Mutations in an antibody Fv against an XRE family antidote protein

The target was a bacterial XRE family plasmid maintenance system antidote protein.

Target sequence: MNQTQVLRPATPGDVLLSQFLEPNRISQTALATYTGWTRKHVNQLCHGKVAITIDSALILAKVFGNDPDFWLDLQKKVDLWDALHSEDRRSRIDKARPFQLLAA

Starting Fv, with the heavy chain (HC) and light chain (LC) each numbered sequentially: VH: EVQLVQSGAEVKKPGSSVKVSCKASGGTFSRYVVSWVRQAPGQGLEWMGGILTSIGKTNYAQKFQGRVTITADESTSTAYMELSSLRSEDTAVYYCARHALIFIPGSSDSWGQGTLVTVSS VL: NFMLTQPHSVSESPGKTVTISCTRSSGSIEFYQIYWYQQRPGSAPTTVIYRNDQRPSGVPDRFSGSIDSSSNSASLTISGLKTEDEADYYCQSINYSSLVAVFGGGTKLTVL

Predicted complex (target, then binder):
């Protein structure tokens, strides 16, 4: 079976850097101040080394004035892509079958 | 201060289409949510759809799904809304608006001046 | 899928204070930003409050916004009412993930 080349979706960290911090000249140190996070944690988030949690989404939504769904949906998309492109996880998922009621 | 300047009023026949433009004078639509909103005579504000080009997303109100198309041209800082299969109840003032993705100094939400579209036979 | 409910009209005398409510029918109002718009007859709407309680430059400080999570509502408060405040007022909730924006039905403010 041929494999379609599908690009990994942007992570929440990718979007945070490219759409929020860099265009507005907001440093990672400044973000750490407004979130109450360490500079290290901000850096890990920006580089995709830690995932967006519910708490992180709520905090980022408050800091930037959008909504937690914005951050959570970005994380969900990358997590779904990663799950389907992991051979081990894909194999386990493919064992599942649709529920079916037999007529007789 | 950014001004959203919309195209002029239009008179259309039922069954035709209209395309309204919205130019961000002195600004951009990049990293802004752009909304299209209409107001029929004597009525309230009704959201039609929106676009956020920086993450490649467009969405429409269910009522207009299949009849409305929203696009943006980053090179000209112009957004467009096209409504097809026009009916008399589509007579309204059509507004564009932009909402900043993030609050920063010098960034502002703004509304266009409105475009009257009259649909009559 | 939710509605924002506003009173149809409110009235108050010059110099007094009026509060216009905006109640969200489902989902917590704390998670989504509320905007308030003023629309004078024949004019485009203008923003008077964004992100629940922030005033744009040029909007007088007698305009204020708040939210109340216990009643799941937002409020626009206008103190020191002036005759020029007579207008229609709309609340709006926007979801930045889906881009969906819901408007309240609008409130006509009459200054007697």
């Amino acid at each position: 079976m041929n494999q379609t080349q599908v690009l990994r979706p942007a992570t929440p960290g990718d979007v945070l850097l490219s759409q929020f911090l860099e265009p507005n000249r907001i440093s990672q140190t400044a973000l750490a101040t407004y979130t109450g996070w360490t500079r290290k944690h901000v850096n890990q988030l920006c580089h995709g080394k830690v995932a967006i949690t519910i708490d992180s989404a709520l905090i980022l939504a408050k800091v930037f004035g959008n909504d937690p769904d914005f951050w959570l949906d970005l994380q969900k998309k990358v997590d779904l892509w990663d799950a389907l492109h992991s051979e081990d996880r894909r194999s386990r998922i493919d064992k599942a079958r649709p529920f079916q009621l037999l007529a007789a | 201060e950014v001004q959203l300047v919309q195209s002029g009023a239009e008179v259309k026949k039922p069954g035709s289409s209209v395309k309204v433009s919205c130019k961000a004078s002195g600004g951009t639509f990049s990293r802004y949510v752009v909304s299209w909103v209409r107001q029929a005579p004597g009525q309230g504000l009704e959201w039609m759809g929106g676009i956020l080009t920086s993450i490649g997303k467009t969405n429409y109100a269910q009522k207009f799904q299949g009849r409305v198309t929203i696009t943006a041209d980053e090179s000209t800082s112009t957004a467009y809304m096209e409504l097809s299969s026009l009916r008399s109840e589509d007579t309204a003032v059509y507004y564009c608006a932009r909402h900043a993705l993030i609050f920063i100094p010098g960034s502002s939400d703004s509304w266009g001046q409105g475009t009257l579209v009259t649909v009559s036979s | 899928n939710f509605m924002l409910t506003q009173p149809h009209s409110v009235s108050e005398s010059p110099g007094k204070t009026v509060t216009i409510s905006c109640t969200r029918s489902s989902g917590s109002i704390e998670f989504y930003q509320i905007y308030w718009y003023q629309q004078r007859p024949g004019s485009a709407p203008t923003t008077v409050i964004y992100r629940n309680d922030q005033r744009p430059s040029g909007v007088p400080d007698r305009f204020s916004g708040s939210i109340d999570s216990s009643s799941n509502s937002a409020s626009l408060t206008i103190s020191g009412l002036k005759t020029e405040d007579e207008a229609d007022y709309y609340c709006q909730s926007i979801n930045y993930s889906s881009l969906v924006a819901v408007f309240g039905g609008g409130t006509k403010l009459t200054v007697l």

All structures and outcomes here reflect how a prediction saw the interface, and none was measured at the bench.

Step 1, HC L101T + HC I104P, scored far below the starting design, which remained the template, the best design so far. HC L101 had rested against target F20 and F70, and HC I104 against target N24. The variant could not be placed reliably on the target. Threonine may cover the aromatic rings poorly, or proline may distort CDR-H3.

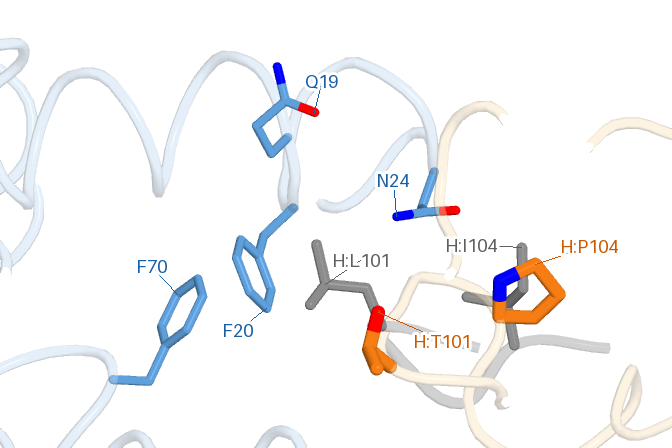
HC L101T + HC I104P overlaid on the template's pose, with old side chains gray, new ones orange, and target Q19, F20, N24 and F70 blue. In every panel, a dashed line is a polar contact in that particular model; the discussion ignores those that don't recur across predictions.

In step 2, HC S54T + LC R51S was computed to be strongly unfavorable. HC S54 had hydrogen bonded to target Q19, while LC R51 lay against target G65 and bonded to the F64 backbone. The new contacts were uncertain, but threonine keeps a hydroxyl whereas serine lacks arginine's reach, making the LC mutation the likelier cause.

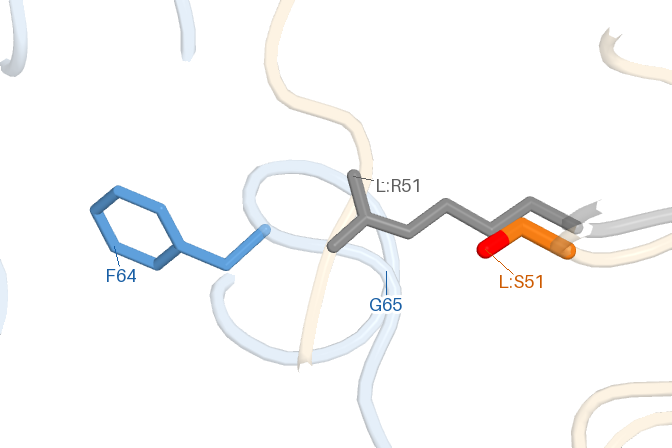
LC R51S overlaid on the template's pose beside target F64 and G65.

Step 3, LC Y32T, was predicted to destabilize the complex greatly. This CDR-L1 tyrosine had covered target D67 and D69 and hydrogen bonded to D69. No dependable pose emerged, and threonine is probably too short to replace either the ring or the hydroxyl at its tip.

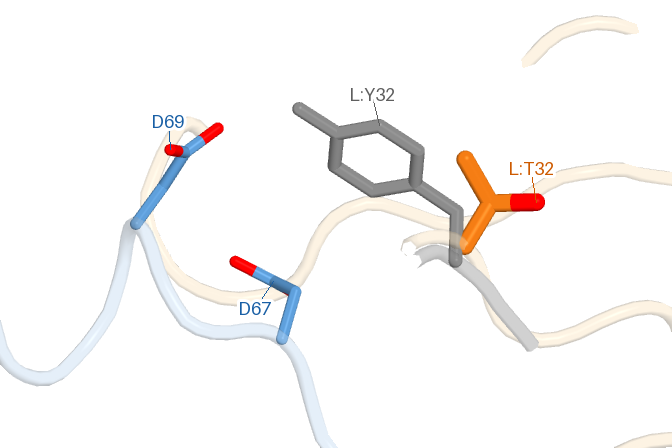
LC Y32T overlaid on the template's pose near target D67 and D69.

Step 4 combined LC R51W + LC S97W and scored far below the template. LC R51 had bonded to the target backbone, and LC S97 in CDR-L3 had touched target D69 and hydrogen bonded to D73. Bulky indoles may fit poorly at these polar sites, though their placement was unresolved.

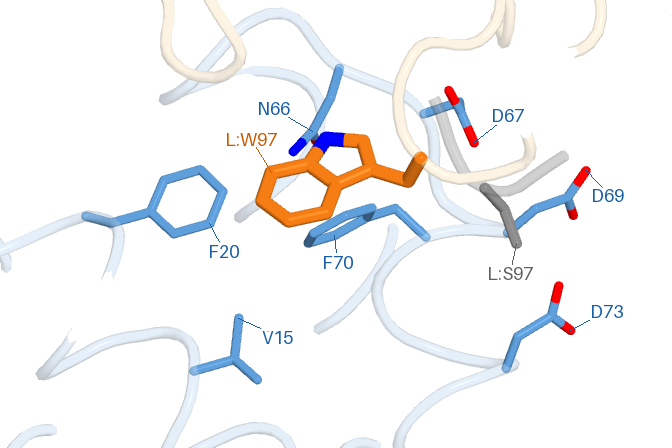
LC S97W overlaid on the template's pose among target residues including D67, D69, F70 and D73.

LC Y32E, in step 5, was predicted to be highly deleterious. Like threonine, glutamate removed the ring that had met target D67 and D69, and left the binding geometry uncertain. Repulsion from the aspartates may have added to that shared loss.

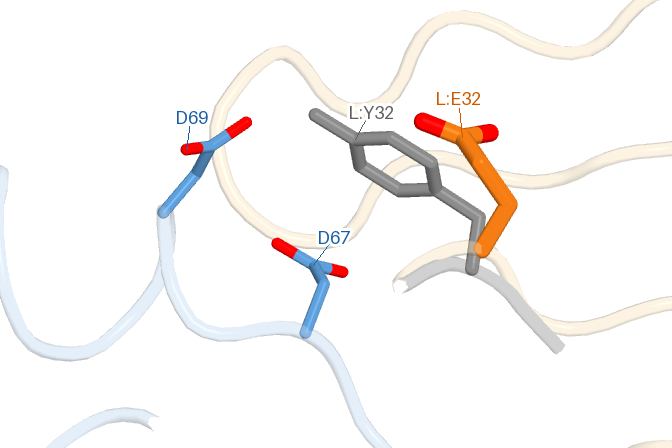
Target D67 and D69 with LC Y32E overlaid on the template's pose.

Step 6, HC F103A + LC N95E, scored above the template and replaced it. HC F103 in CDR-H3 had only grazed target F64, whereas alanine made a backbone-to-backbone hydrogen bond with it, perhaps because less bulk let the loop approach. LC E95 lost asparagine's hydrogen bond to target D69 and merely brushed D67. Elsewhere, HC I55 gained packing against target F70, LC R51 a hydrogen bond to the target G65 backbone, and LC S97 one to target D67. The contacts pointed toward alanine, but this step could not separate the two mutations.

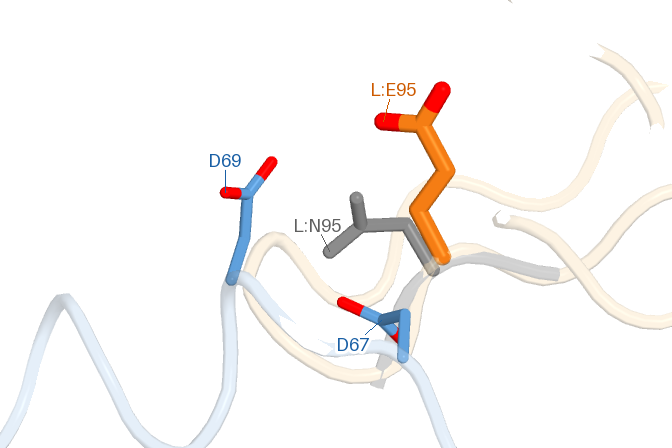
LC N95E beside target D67 and D69.

In step 7, HC I104L + LC E95N was computed to be favorable, and both mutations were carried forward. Leucine lay against target N24 as isoleucine had, and the restored LC N95 traded a glancing contact with target D67 for its hydrogen bond to D69. LC Y32 gained packing against target D69, and LC Y96 against D67 and F70, while LC S97 lost its bonds to D67 and its contact with F70. A neutral amide plausibly suits this acidic patch better than a carboxylate, although leucine may also have contributed.

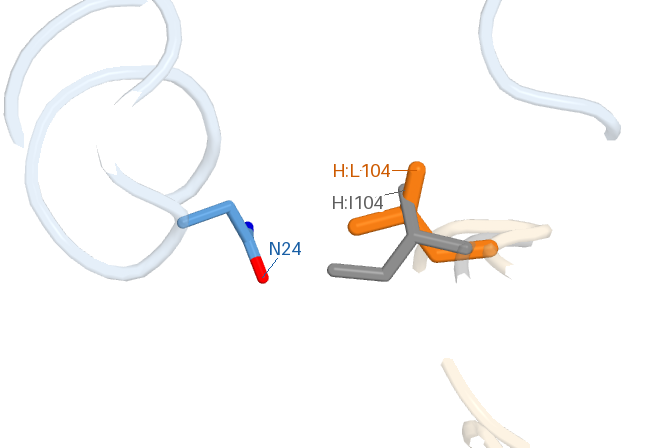
HC I104L next to target N24.

Step 8, HC A103Y + LC Y96K, was predicted to destabilize the complex severely. HC A103 had bonded to the target F64 backbone, and LC Y96 had spread across target N66, D67 and F70, with a backbone hydrogen bond to D67. The variant's pose was unreliable. Renewed bulk in CDR-H3 and the loss of a broad ring in CDR-L3 were both possible causes.

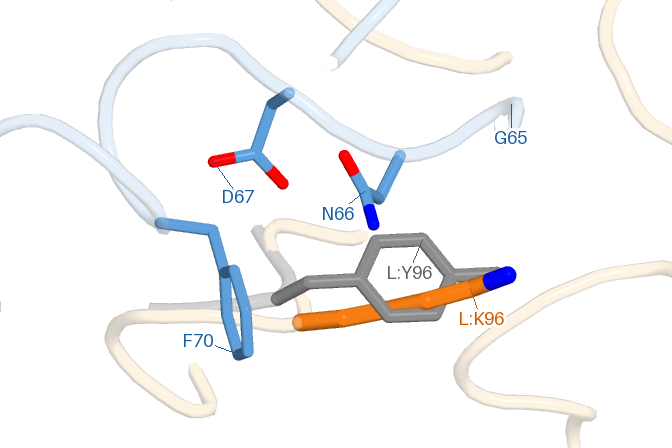
LC Y96K overlaid on the template's pose near target G65, N66, D67 and F70.

Step 9 paired HC L101I + LC Y96K and also scored far below the template. Besides removing the same tyrosine, it altered the leucine that contacted target F20 and F70 and made a backbone hydrogen bond to N66. Isoleucine branches nearer the backbone and might fit differently, but no trustworthy contacts emerged, and LC Y96K alone could account for both this result and the previous one.

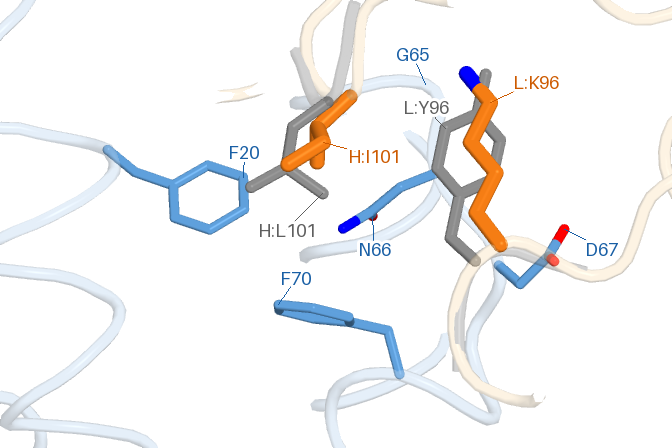
HC L101I + LC Y96K with target F20, G65, N66, D67 and F70.

For step 10, LC F31S + LC S97R was computed to be very unfavorable. LC F31 had made a nonpolar contact with target L58 and P68, and LC S97 had bonded to target D73. Arginine might seem suited to the nearby aspartates, but no credible pose supported a salt bridge. Its size or the missing phenyl ring could have been responsible.

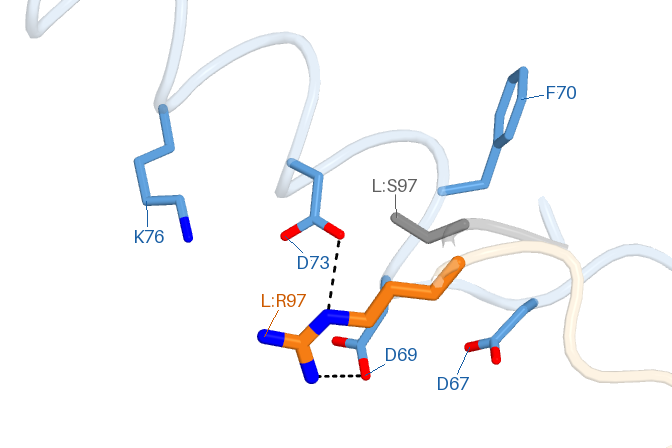
LC S97R with target D67, D69, F70, D73 and K76.

Step 11, LC Y32R + LC Y96I, was predicted to be strongly deleterious. Together the two tyrosines had covered target N66, D67, D69 and F70. The new arrangement was uncertain, but a flexible cation and a branched aliphatic group probably could not reproduce those flat surfaces.

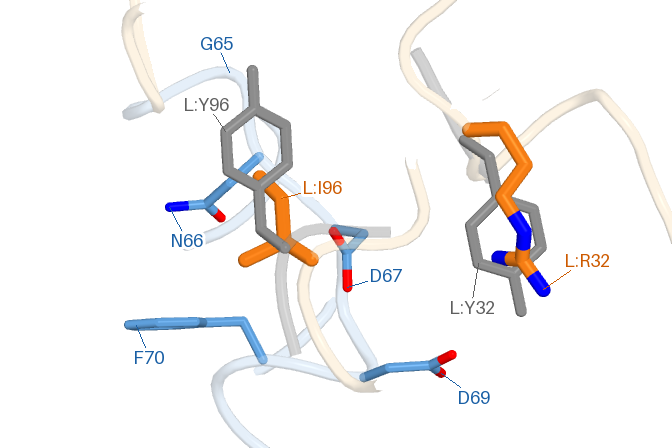
LC Y32R + LC Y96I overlaid on the template's pose near target N66, D67, D69 and F70.

In step 12, HC A103F scored far below the template. Alanine's backbone had bonded to that of target F64, and with phenylalanine back the complex had no well-defined pose. This single reversion showed that alanine mattered in this template, supporting the idea that a small side chain lets the backbones meet.

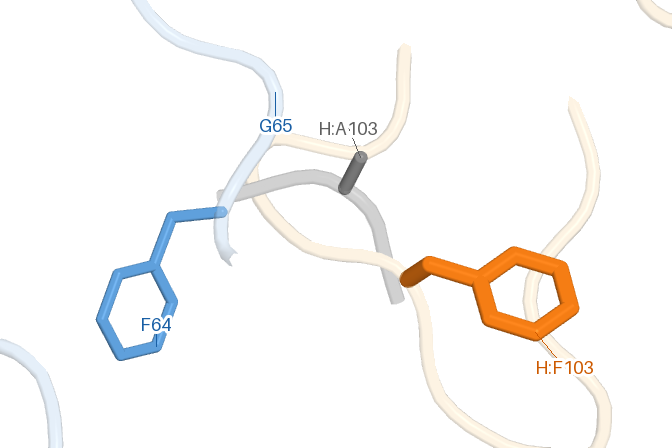
HC A103F beside target F64 and G65.

Step 13 introduced HC L101N + HC I102L, which was predicted to destabilize the complex greatly. Both original residues had leaned on target F20, and HC L101 also on F70. The replacements could not be located with confidence. A polar amide against aromatic rings seemed the likelier problem, though the altered branching at HC 102 was not tested alone.

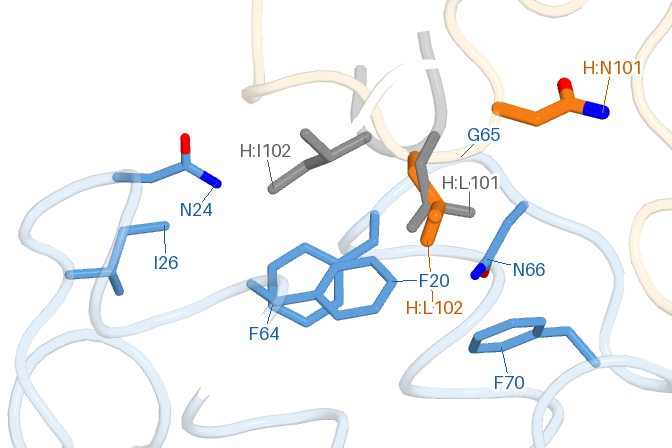
HC L101N + HC I102L among target residues including F20, F64, N66 and F70.

HC L52T + LC Y32K, step 14, was computed to be highly unfavorable. HC L52 in CDR-H2 had only skimmed target F70, so suspicion fell on losing the contacts of LC Y32 with target D67 and D69. No reliable pose resulted, despite lysine's complementary charge.

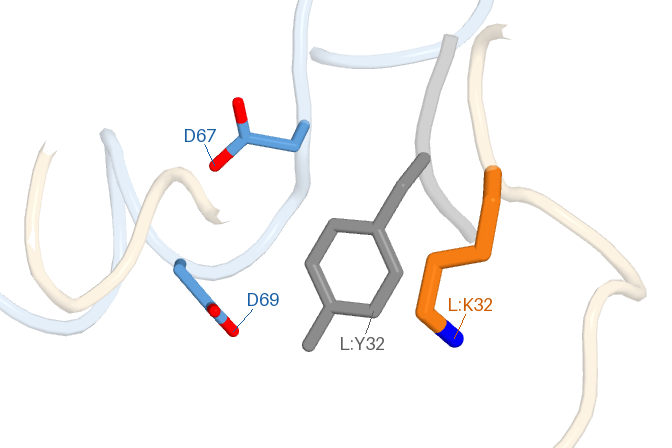
LC Y32K overlaid on the template's pose beside target D67 and D69.

Step 15, HC A103Q + LC Y32T, scored far below the template. It enlarged the alanine beside target F64 and removed the ring over target D67 and D69, leaving the interface ill defined. LC Y32T had been very unfavorable alone on the starting design, so little could be concluded about glutamine.

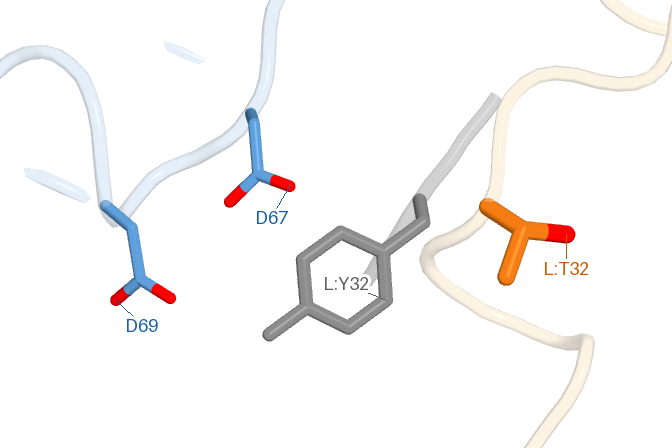
LC Y32T with target D67 and D69.

In step 16, LC N95K was predicted to be deleterious, though less sharply than the preceding mutations. Lysine replaced the hydrogen bond to target D69 with packing and a salt bridge. However, LC Y32 lost its packing against target D69, LC Y96 lost its packing against D67, and LC S97 shifted its hydrogen bonding from D73 to D67. The longer side chain apparently cost its neighbors more than the ion pair returned.

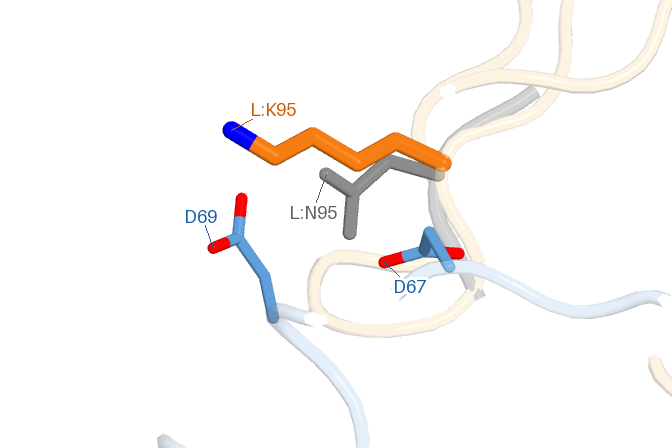
LC N95K near target D67 and D69.

Step 17, HC L104T + LC R51Y, was computed to be strongly unfavorable. HC L104 had touched target N24, and LC R51 in CDR-L2 had lain against target G65 and bonded to its backbone. The new contacts were indeterminate. Like serine and tryptophan, tyrosine may be unable to mimic arginine's long, flexible hydrogen bond donor, but each came with a second mutation.

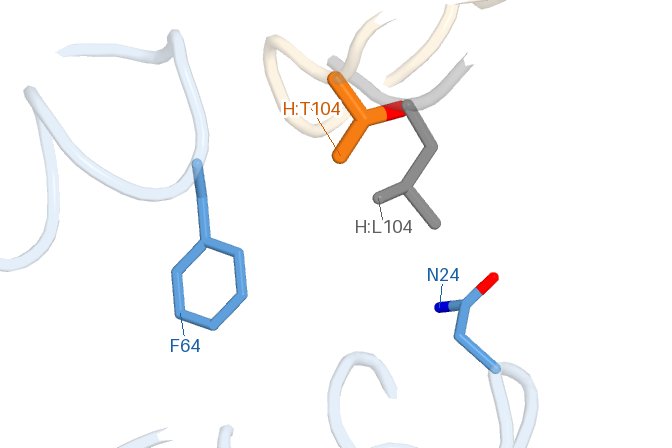
HC L104T overlaid on the template's pose near target N24 and F64.

Step 18, HC S107Y, was predicted to stabilize the complex and gave the new template. This CDR-H3 serine had made no consistent contact with the target, whereas tyrosine both rested against target N24 and hydrogen bonded to it. The ring presumably carried a hydroxyl across a gap that serine could not span.

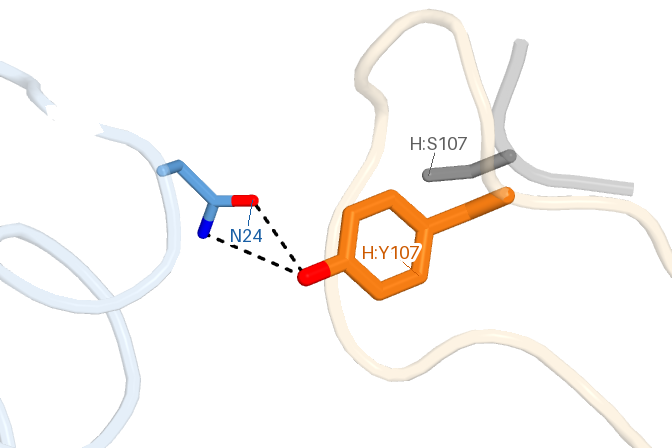
HC S107Y beside target N24.

The best design overall carried HC F103A + HC I104L + HC S107Y, with the LC back at its starting sequence. It scored far above the start, and its interface was predicted with confidence.

Final sequence: VH: EVQLVQSGAEVKKPGSSVKVSCKASGGTFSRYVVSWVRQAPGQGLEWMGGILTSIGKTNYAQKFQGRVTITADESTSTAYMELSSLRSEDTAVYYCARHALIALPGYSDSWGQGTLVTVSS VL: NFMLTQPHSVSESPGKTVTISCTRSSGSIEFYQIYWYQQRPGSAPTTVIYRNDQRPSGVPDRFSGSIDSSSNSASLTISGLKTEDEADYYCQSINYSSLVAVFGGGTKLTVL

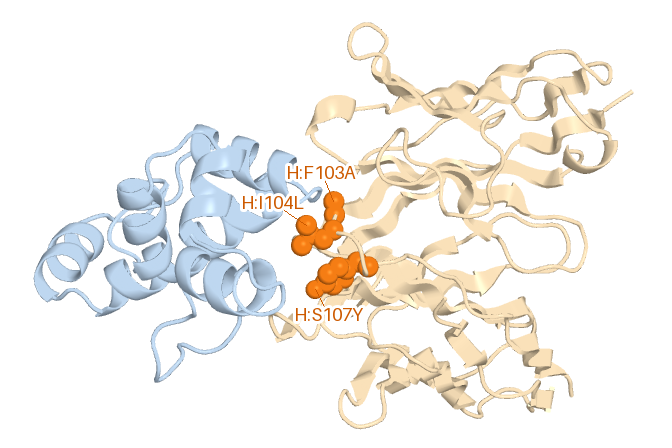
The whole final complex, with the target pale blue, the binder pale orange, and side chains that differ from the start as orange spheres.

Taken together, the predictions favored aliphatic side chains against the target's nonpolar patch, with HC L101 on F20 and F70, HC I102 on F20, and HC I55 on V15 and F70. They favored a small residue at HC 103, where the backbone met target F64, and tyrosine at HC 107, which joined HC L104 at target N24. HC R31 and HC S54 accompanied these at target Q19.

Along target G65 to D73, the favored arrangement combined aromatic rings at LC F31, LC Y32 and LC Y96, short neutral hydrogen bonding groups at LC N95 and LC S97, and LC R51 reaching the target backbone. The evidence was cleanest for HC 103, HC 107, LC 32 and LC 95, each of which was mutated alone. The predictions argued against bulk at HC 103, against giving up the LC rings, and against adding positive charges simply because this part of the target is acidic.